The target was an HNH endonuclease signature motif containing protein from Rhodococcus, or possibly one domain of it. Its site combined a few strands, carrying both hydrophobic and basic side chains, with neighbouring loops rich in proline and polar residues.

Target sequence: HGAPVDARPGKRLVTAEQRVALIARDKGCAFPGCTCVPAWTDAHHIRHWANRGPTVMNNLVLLCRSHHRLMHRKSGFVVKWVIRIGADNKPWFVPPPSIDPGQHPRPANTTFKT

The starting binder was an antibody Fv: VH: EVQLVESGGGLVQPGGSLRLSCAASGFTFSSFWMNWVRQAPGKGLEWVGQIKNKSKGSTTHYAESVKGRFTISRDDSKNSLYLQMNSLKTEDTAVYYCARTFAVINLGLQYWGQGTTVTVSS VL: DIVMTQTPLSLSVTPGQPASISCKSSQSLVNSNGYTLFNWVLQKPGQSPQRLIYEIYERFSGVPDRFSGSGSGTDFTLKISRVEAEDVGVYYCMQNRGPITFGQGTKLEIK

All structures and binding outcomes here were computed, and none was measured. Numbering runs sequentially along each chain, not by an antibody scheme, and antibody residues are always marked heavy or light.

At the start, heavy F102, V104 and I105 in CDR-H3 covered a largely nonpolar patch around target W92, V94 and P105. Heavy V2, T28, F32, R100 and Y111 lined the target loop from G102 to P105. Light N33 and Y35 hydrogen-bonded to target N58, while the acidic light E55 paired with target R84, and light E58 with target R47 and K80. Each mutant was made from the best design so far, the incumbent, and compared with it.

The first mutant, light Y35W in CDR-L1, was predicted to leave binding about the same. The tyrosine had hydrogen-bonded to the backbone of target N58 and I85 and rested against both residues and R84. The tryptophan gave up those bonds and lay against target I46, R47 and R84, while heavy I105 lost touch with target P105. New packing may have offset the lost interactions, and the tyrosine stayed.

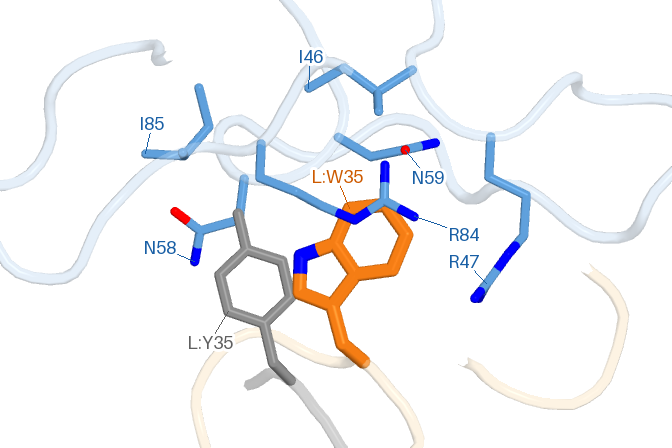
Light Y35W is shown with target I46, R47, N58, R84 and I85, with the old side chain in gray, the new one in orange and target residues in blue. Throughout, dashed lines are the polar contacts of just the one model drawn; a bond that most other predictions lack is treated as absent in the text.

Heavy F27S, in CDR-H1, performed on a par with the incumbent in silico and was set aside. Both side chains only grazed target G102 and H104, so the ring apparently contributed little to the interface. Heavy I105 again slipped off target P105 at no evident cost.

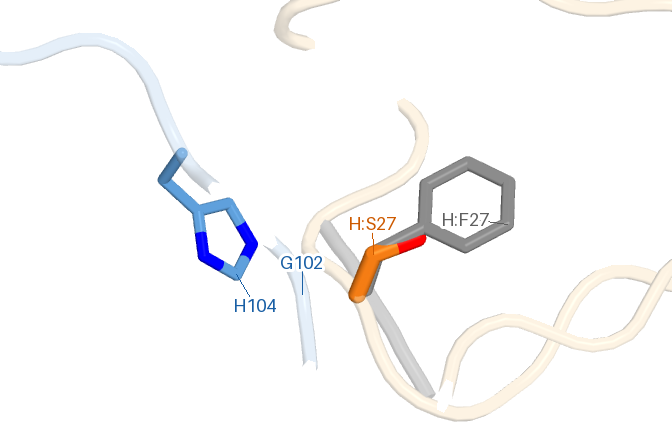
Heavy F27S is shown beside target G102 and H104.

Light S61W, in CDR-L2, was predicted to improve binding, and this mutant became the incumbent. The serine had scarcely reached target V78 and P97. The tryptophan spread across target V82, V94, P96, P97 and Q103 and hydrogen-bonded to the backbone of target K80, a residue that the backbone of light R59 now bonded to as well. Valines and prolines make a good bed for a flat aromatic ring, and an indole also carries a hydrogen-bond donor, so the gain probably came from covering unused nonpolar surface while satisfying a polar group at its edge.

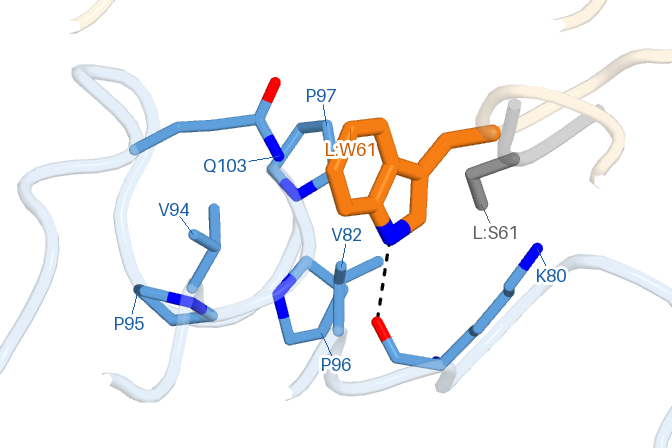
Light S61W is shown among target K80, V82, V94, P96, P97 and Q103.

With heavy F102Y in CDR-H3, the modelled interface improved, and the change was carried forward. The ring kept its place against target V94 and P105, and the added hydroxyl reached the backbone of target Q103. Heavy L107 also came into contact with target V82. The likely advantage was a hydrogen bond gained without sacrificing any of the ring's packing.

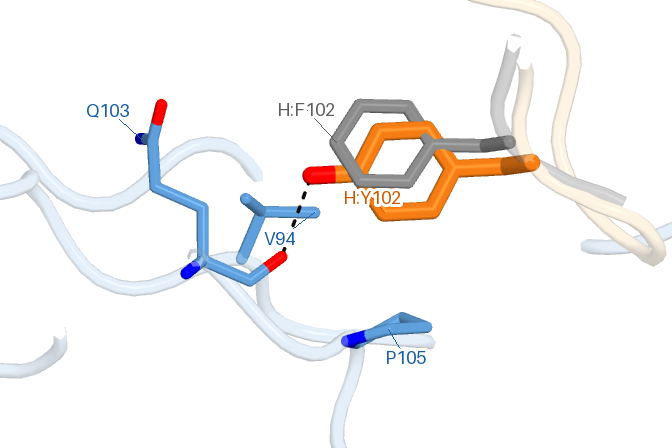
Heavy F102Y is shown with target V94, Q103 and P105.

A mutant combining heavy F32H, heavy Y111N, light E55D and light E58D outperformed the incumbent in silico and replaced it. Both heavy changes shed contacts: the histidine only brushed target H104, where the phenylalanine had leaned on H104 and P105, and the asparagine lost the tyrosine's hydrogen bond to target Q103. In CDR-L2, the shorter acids kept the salt bridges, light D55 with target R84 and light D58 with target R47. Light D55 no longer packed against R84, but its backbone gained a hydrogen bond to R47. Elsewhere, heavy I105 met target P105 and light Y57 met target R52, while heavy L107 left target V82. Aspartates may have let the loop settle closer to this basic surface, but no single change could be given the credit.

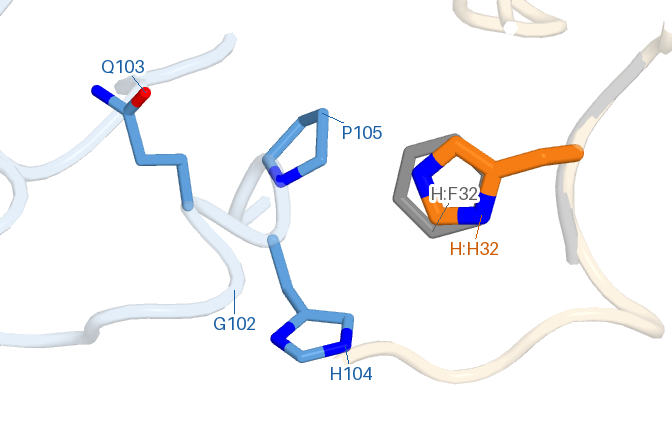
Heavy F32H is shown beside target G102, Q103, H104 and P105.

Heavy T28I, in CDR-H1, was predicted to be harmless but no help, and was not kept. Its backbone hydrogen bond to target H104 survived, while the threonine's side-chain bond gave way to nonpolar contact with the same histidine, seemingly an even trade.

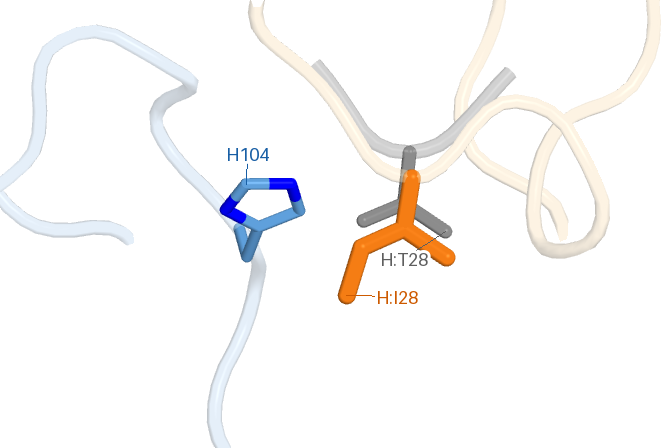
Heavy T28I is shown next to target H104.

For heavy I105V together with light N33D, Y35R and W61S, the predicted effect was strongly negative, and the incumbent stood. Light S61 lost the tryptophan's broad packing and its bond to target K80. Light R35 lost the tyrosine's bonds to the target backbone and put a positive charge beside target R84, and light D33 hardly reached target N58. Heavy V105 fell short of target P105, and heavy V104 came off target G86. Removal of the indole and repulsion between arginines were both plausible causes, though this mutant could not separate them.

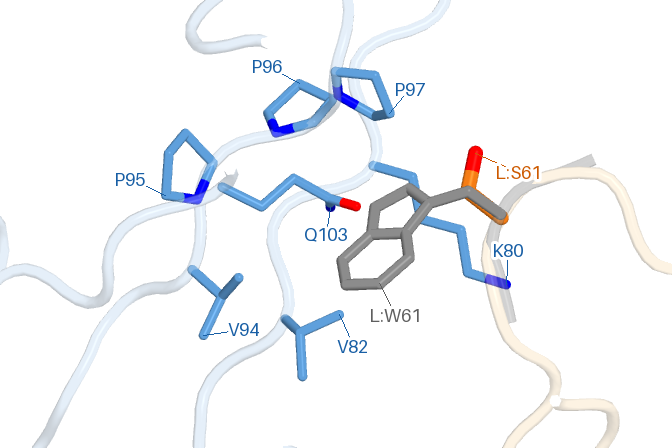
Light W61S is shown with target K80, V82, V94, P96, P97 and Q103.

Heavy L107I, in CDR-H3, made no appreciable difference to predicted binding, so the leucine remained. Either isomer lay against target R84, which suggested that this contact was indifferent to where the side chain branched.

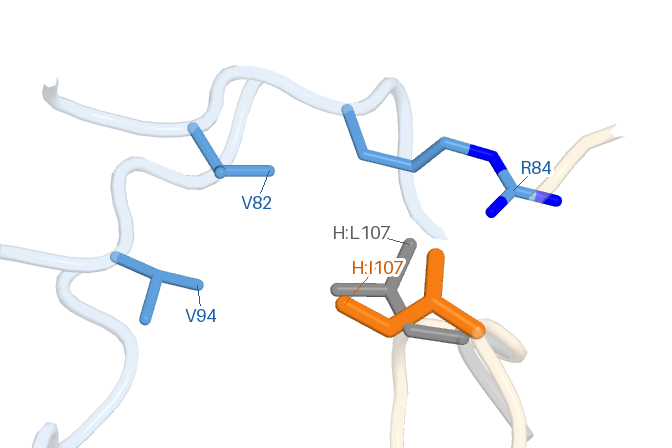
Heavy L107I is shown near target V82, R84 and V94.

The predicted effect of light L37Y, in CDR-L1, was neutral, and the incumbent was retained. Like the leucine, the tyrosine made only glancing contact with target R84, so its extra bulk found no new surface to cover.

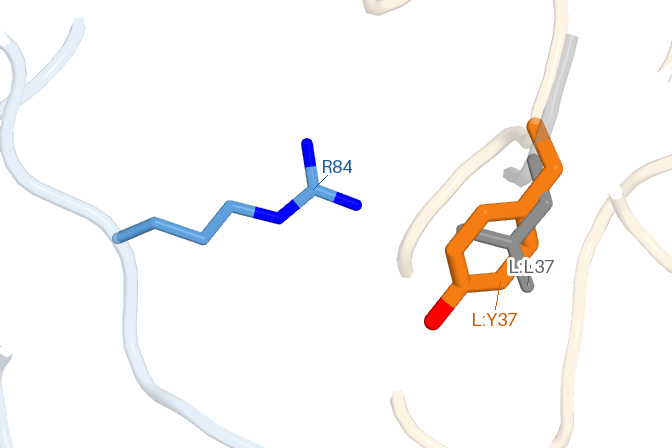
Light L37Y is shown beside target R84.

When heavy F27T, heavy Y102M, light Y54Q and light W61M were made together, the modelled interface deteriorated sharply, and none was kept. Light M61 held only target P97 out of the tryptophan's whole footprint, and light Q54, in the framework, largely withdrew from target V82. Heavy M102 still covered target V94 and P105 and touched Q103, but lacked the hydroxyl's bond to its backbone. Heavy V104 lost its contacts with target G86 and A87, as did light Y57 with target R52. Gains included hydrogen bonds from heavy T27 to target G102 and H104, and from the heavy I105 backbone to target R84. These were probably outweighed by the joint loss of three aromatic rings, whose flexible replacements offered less rigid surface.

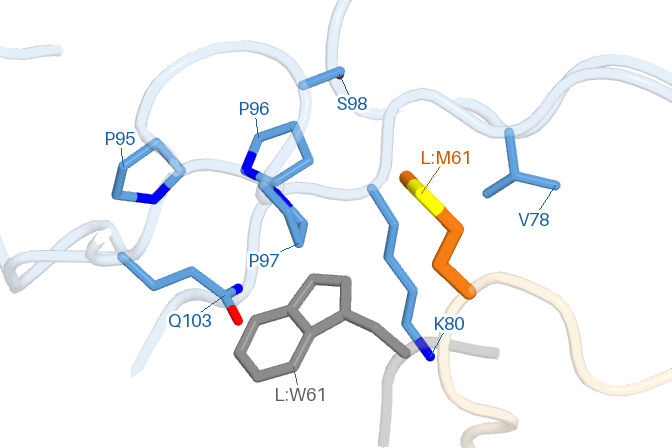
Light W61M is shown among target V78, K80, P96, P97 and Q103.

Light R59W, in CDR-L2, was predicted to impair binding and was dropped. The backbone bond to target K80 persisted and the indole found target F77, but light D55 lost its backbone bond to target R47 and light Y57 parted from target R52. Accommodating the large ring may have disturbed the rest of the loop, costing more than the new contact returned.

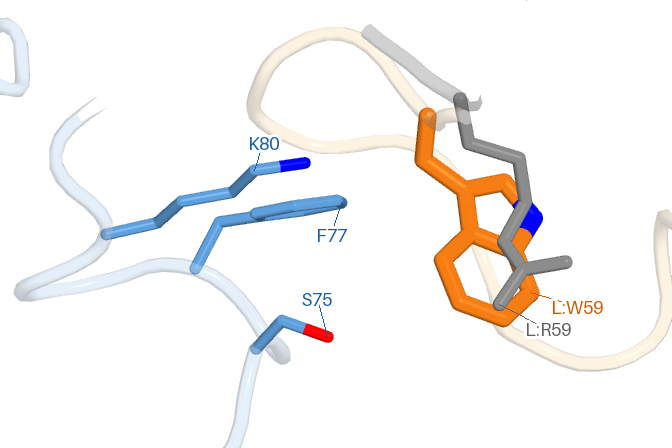
Light R59W is shown with target S75, F77 and K80.

Heavy V104Y, in CDR-H3, roughly matched the incumbent in silico and did not displace it. The tyrosine kept the main-chain hydrogen bond with target A87 and the contact with target W92, losing only that with G86. A bond between backbones needs no particular side chain, which may explain the tolerance.

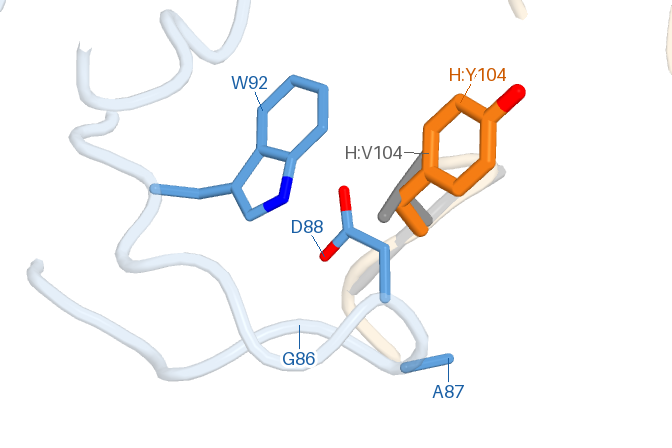
Heavy V104Y is shown near target G86, A87, D88 and W92.

Light N33D on its own was predicted to be harmless, though without a gain it was not adopted. Its backbone bonded to target N58 just as the asparagine's had. This change alone was therefore unlikely to account for the large loss in the earlier combination that contained it.

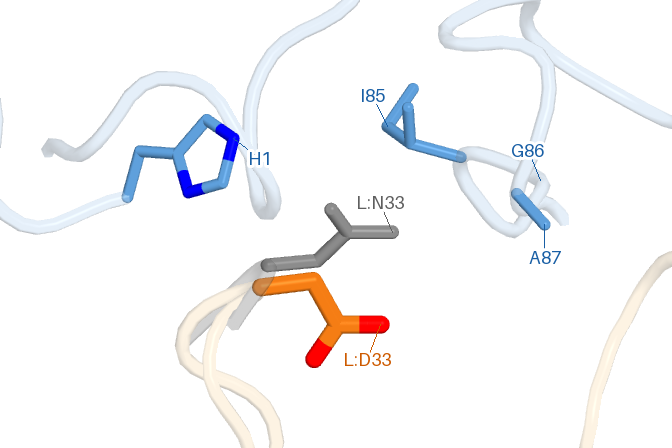
Light N33D is shown with target H1, I85, G86 and A87.

The mutant carrying heavy I105V with light N31S, D55E and W61S underperformed in silico and was discarded. Light S61 merely skimmed target P97, and heavy V105 kept target R84 and W92 but missed P105. Light E55 lay against target R84 without forming the salt bridge, and light Y54 also moved onto that arginine. Light position 31 had no lasting contact before or after. Every mutant that removed light W61 fared worse, consistent with its predicted benefit when introduced alone, although the accompanying changes may have shared the blame.

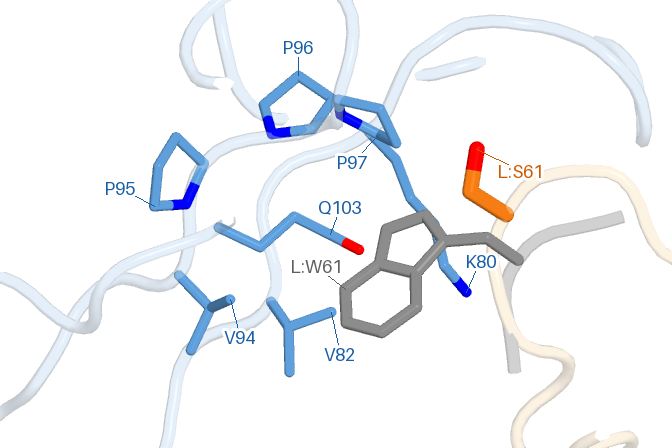
Light W61S is shown against target K80, V82, V94, P96, P97 and Q103.

The best design overall carried heavy F32H, F102Y and Y111N with light E55D, E58D and S61W. It far outperformed the starting antibody in silico, and its interface was predicted with confidence.

Final sequence: VH: EVQLVESGGGLVQPGGSLRLSCAASGFTFSSHWMNWVRQAPGKGLEWVGQIKNKSKGSTTHYAESVKGRFTISRDDSKNSLYLQMNSLKTEDTAVYYCARTYAVINLGLQNWGQGTTVTVSS VL: DIVMTQTPLSLSVTPGQPASISCKSSQSLVNSNGYTLFNWVLQKPGQSPQRLIYDIYDRFWGVPDRFSGSGSGTDFTLKISRVEAEDVGVYYCMQNRGPITFGQGTKLEIK

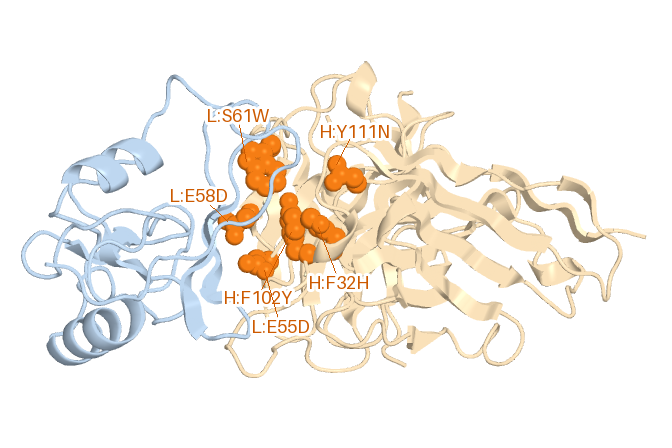
The whole final complex is shown with the target in pale blue, the binder in pale orange and the side chains that differ from the start as orange spheres.

Taken together, the predictions favored aromatic side chains that could both cover the target's valine and proline surface and hydrogen-bond to its backbone. The clearest cases, each supported by a single change, were tryptophan at light 61, over target V82, V94, P96 and P97, and tyrosine at heavy 102, against target V94 and P105. Beside them, the favored models placed hydrophobic residues at heavy 104 and 105 on target W92, with isoleucine at the latter also reaching P105. Target R84 and R47 were met by acids at light 55 and 58, aspartates in the best design, although these arrived as part of a group. Light 35 accepted tyrosine or tryptophan, and the single changes tried at heavy 27, 28, 104 and 107 and light 33 and 37 mattered little.

The predictions argued against tryptophan at light 59. On the less direct evidence of combined changes, they also disfavored a positive charge at light 35 next to target R84, a shorter side chain at heavy 105, and small or flexible replacements for the rings at light 54, heavy 102 and, above all, light 61.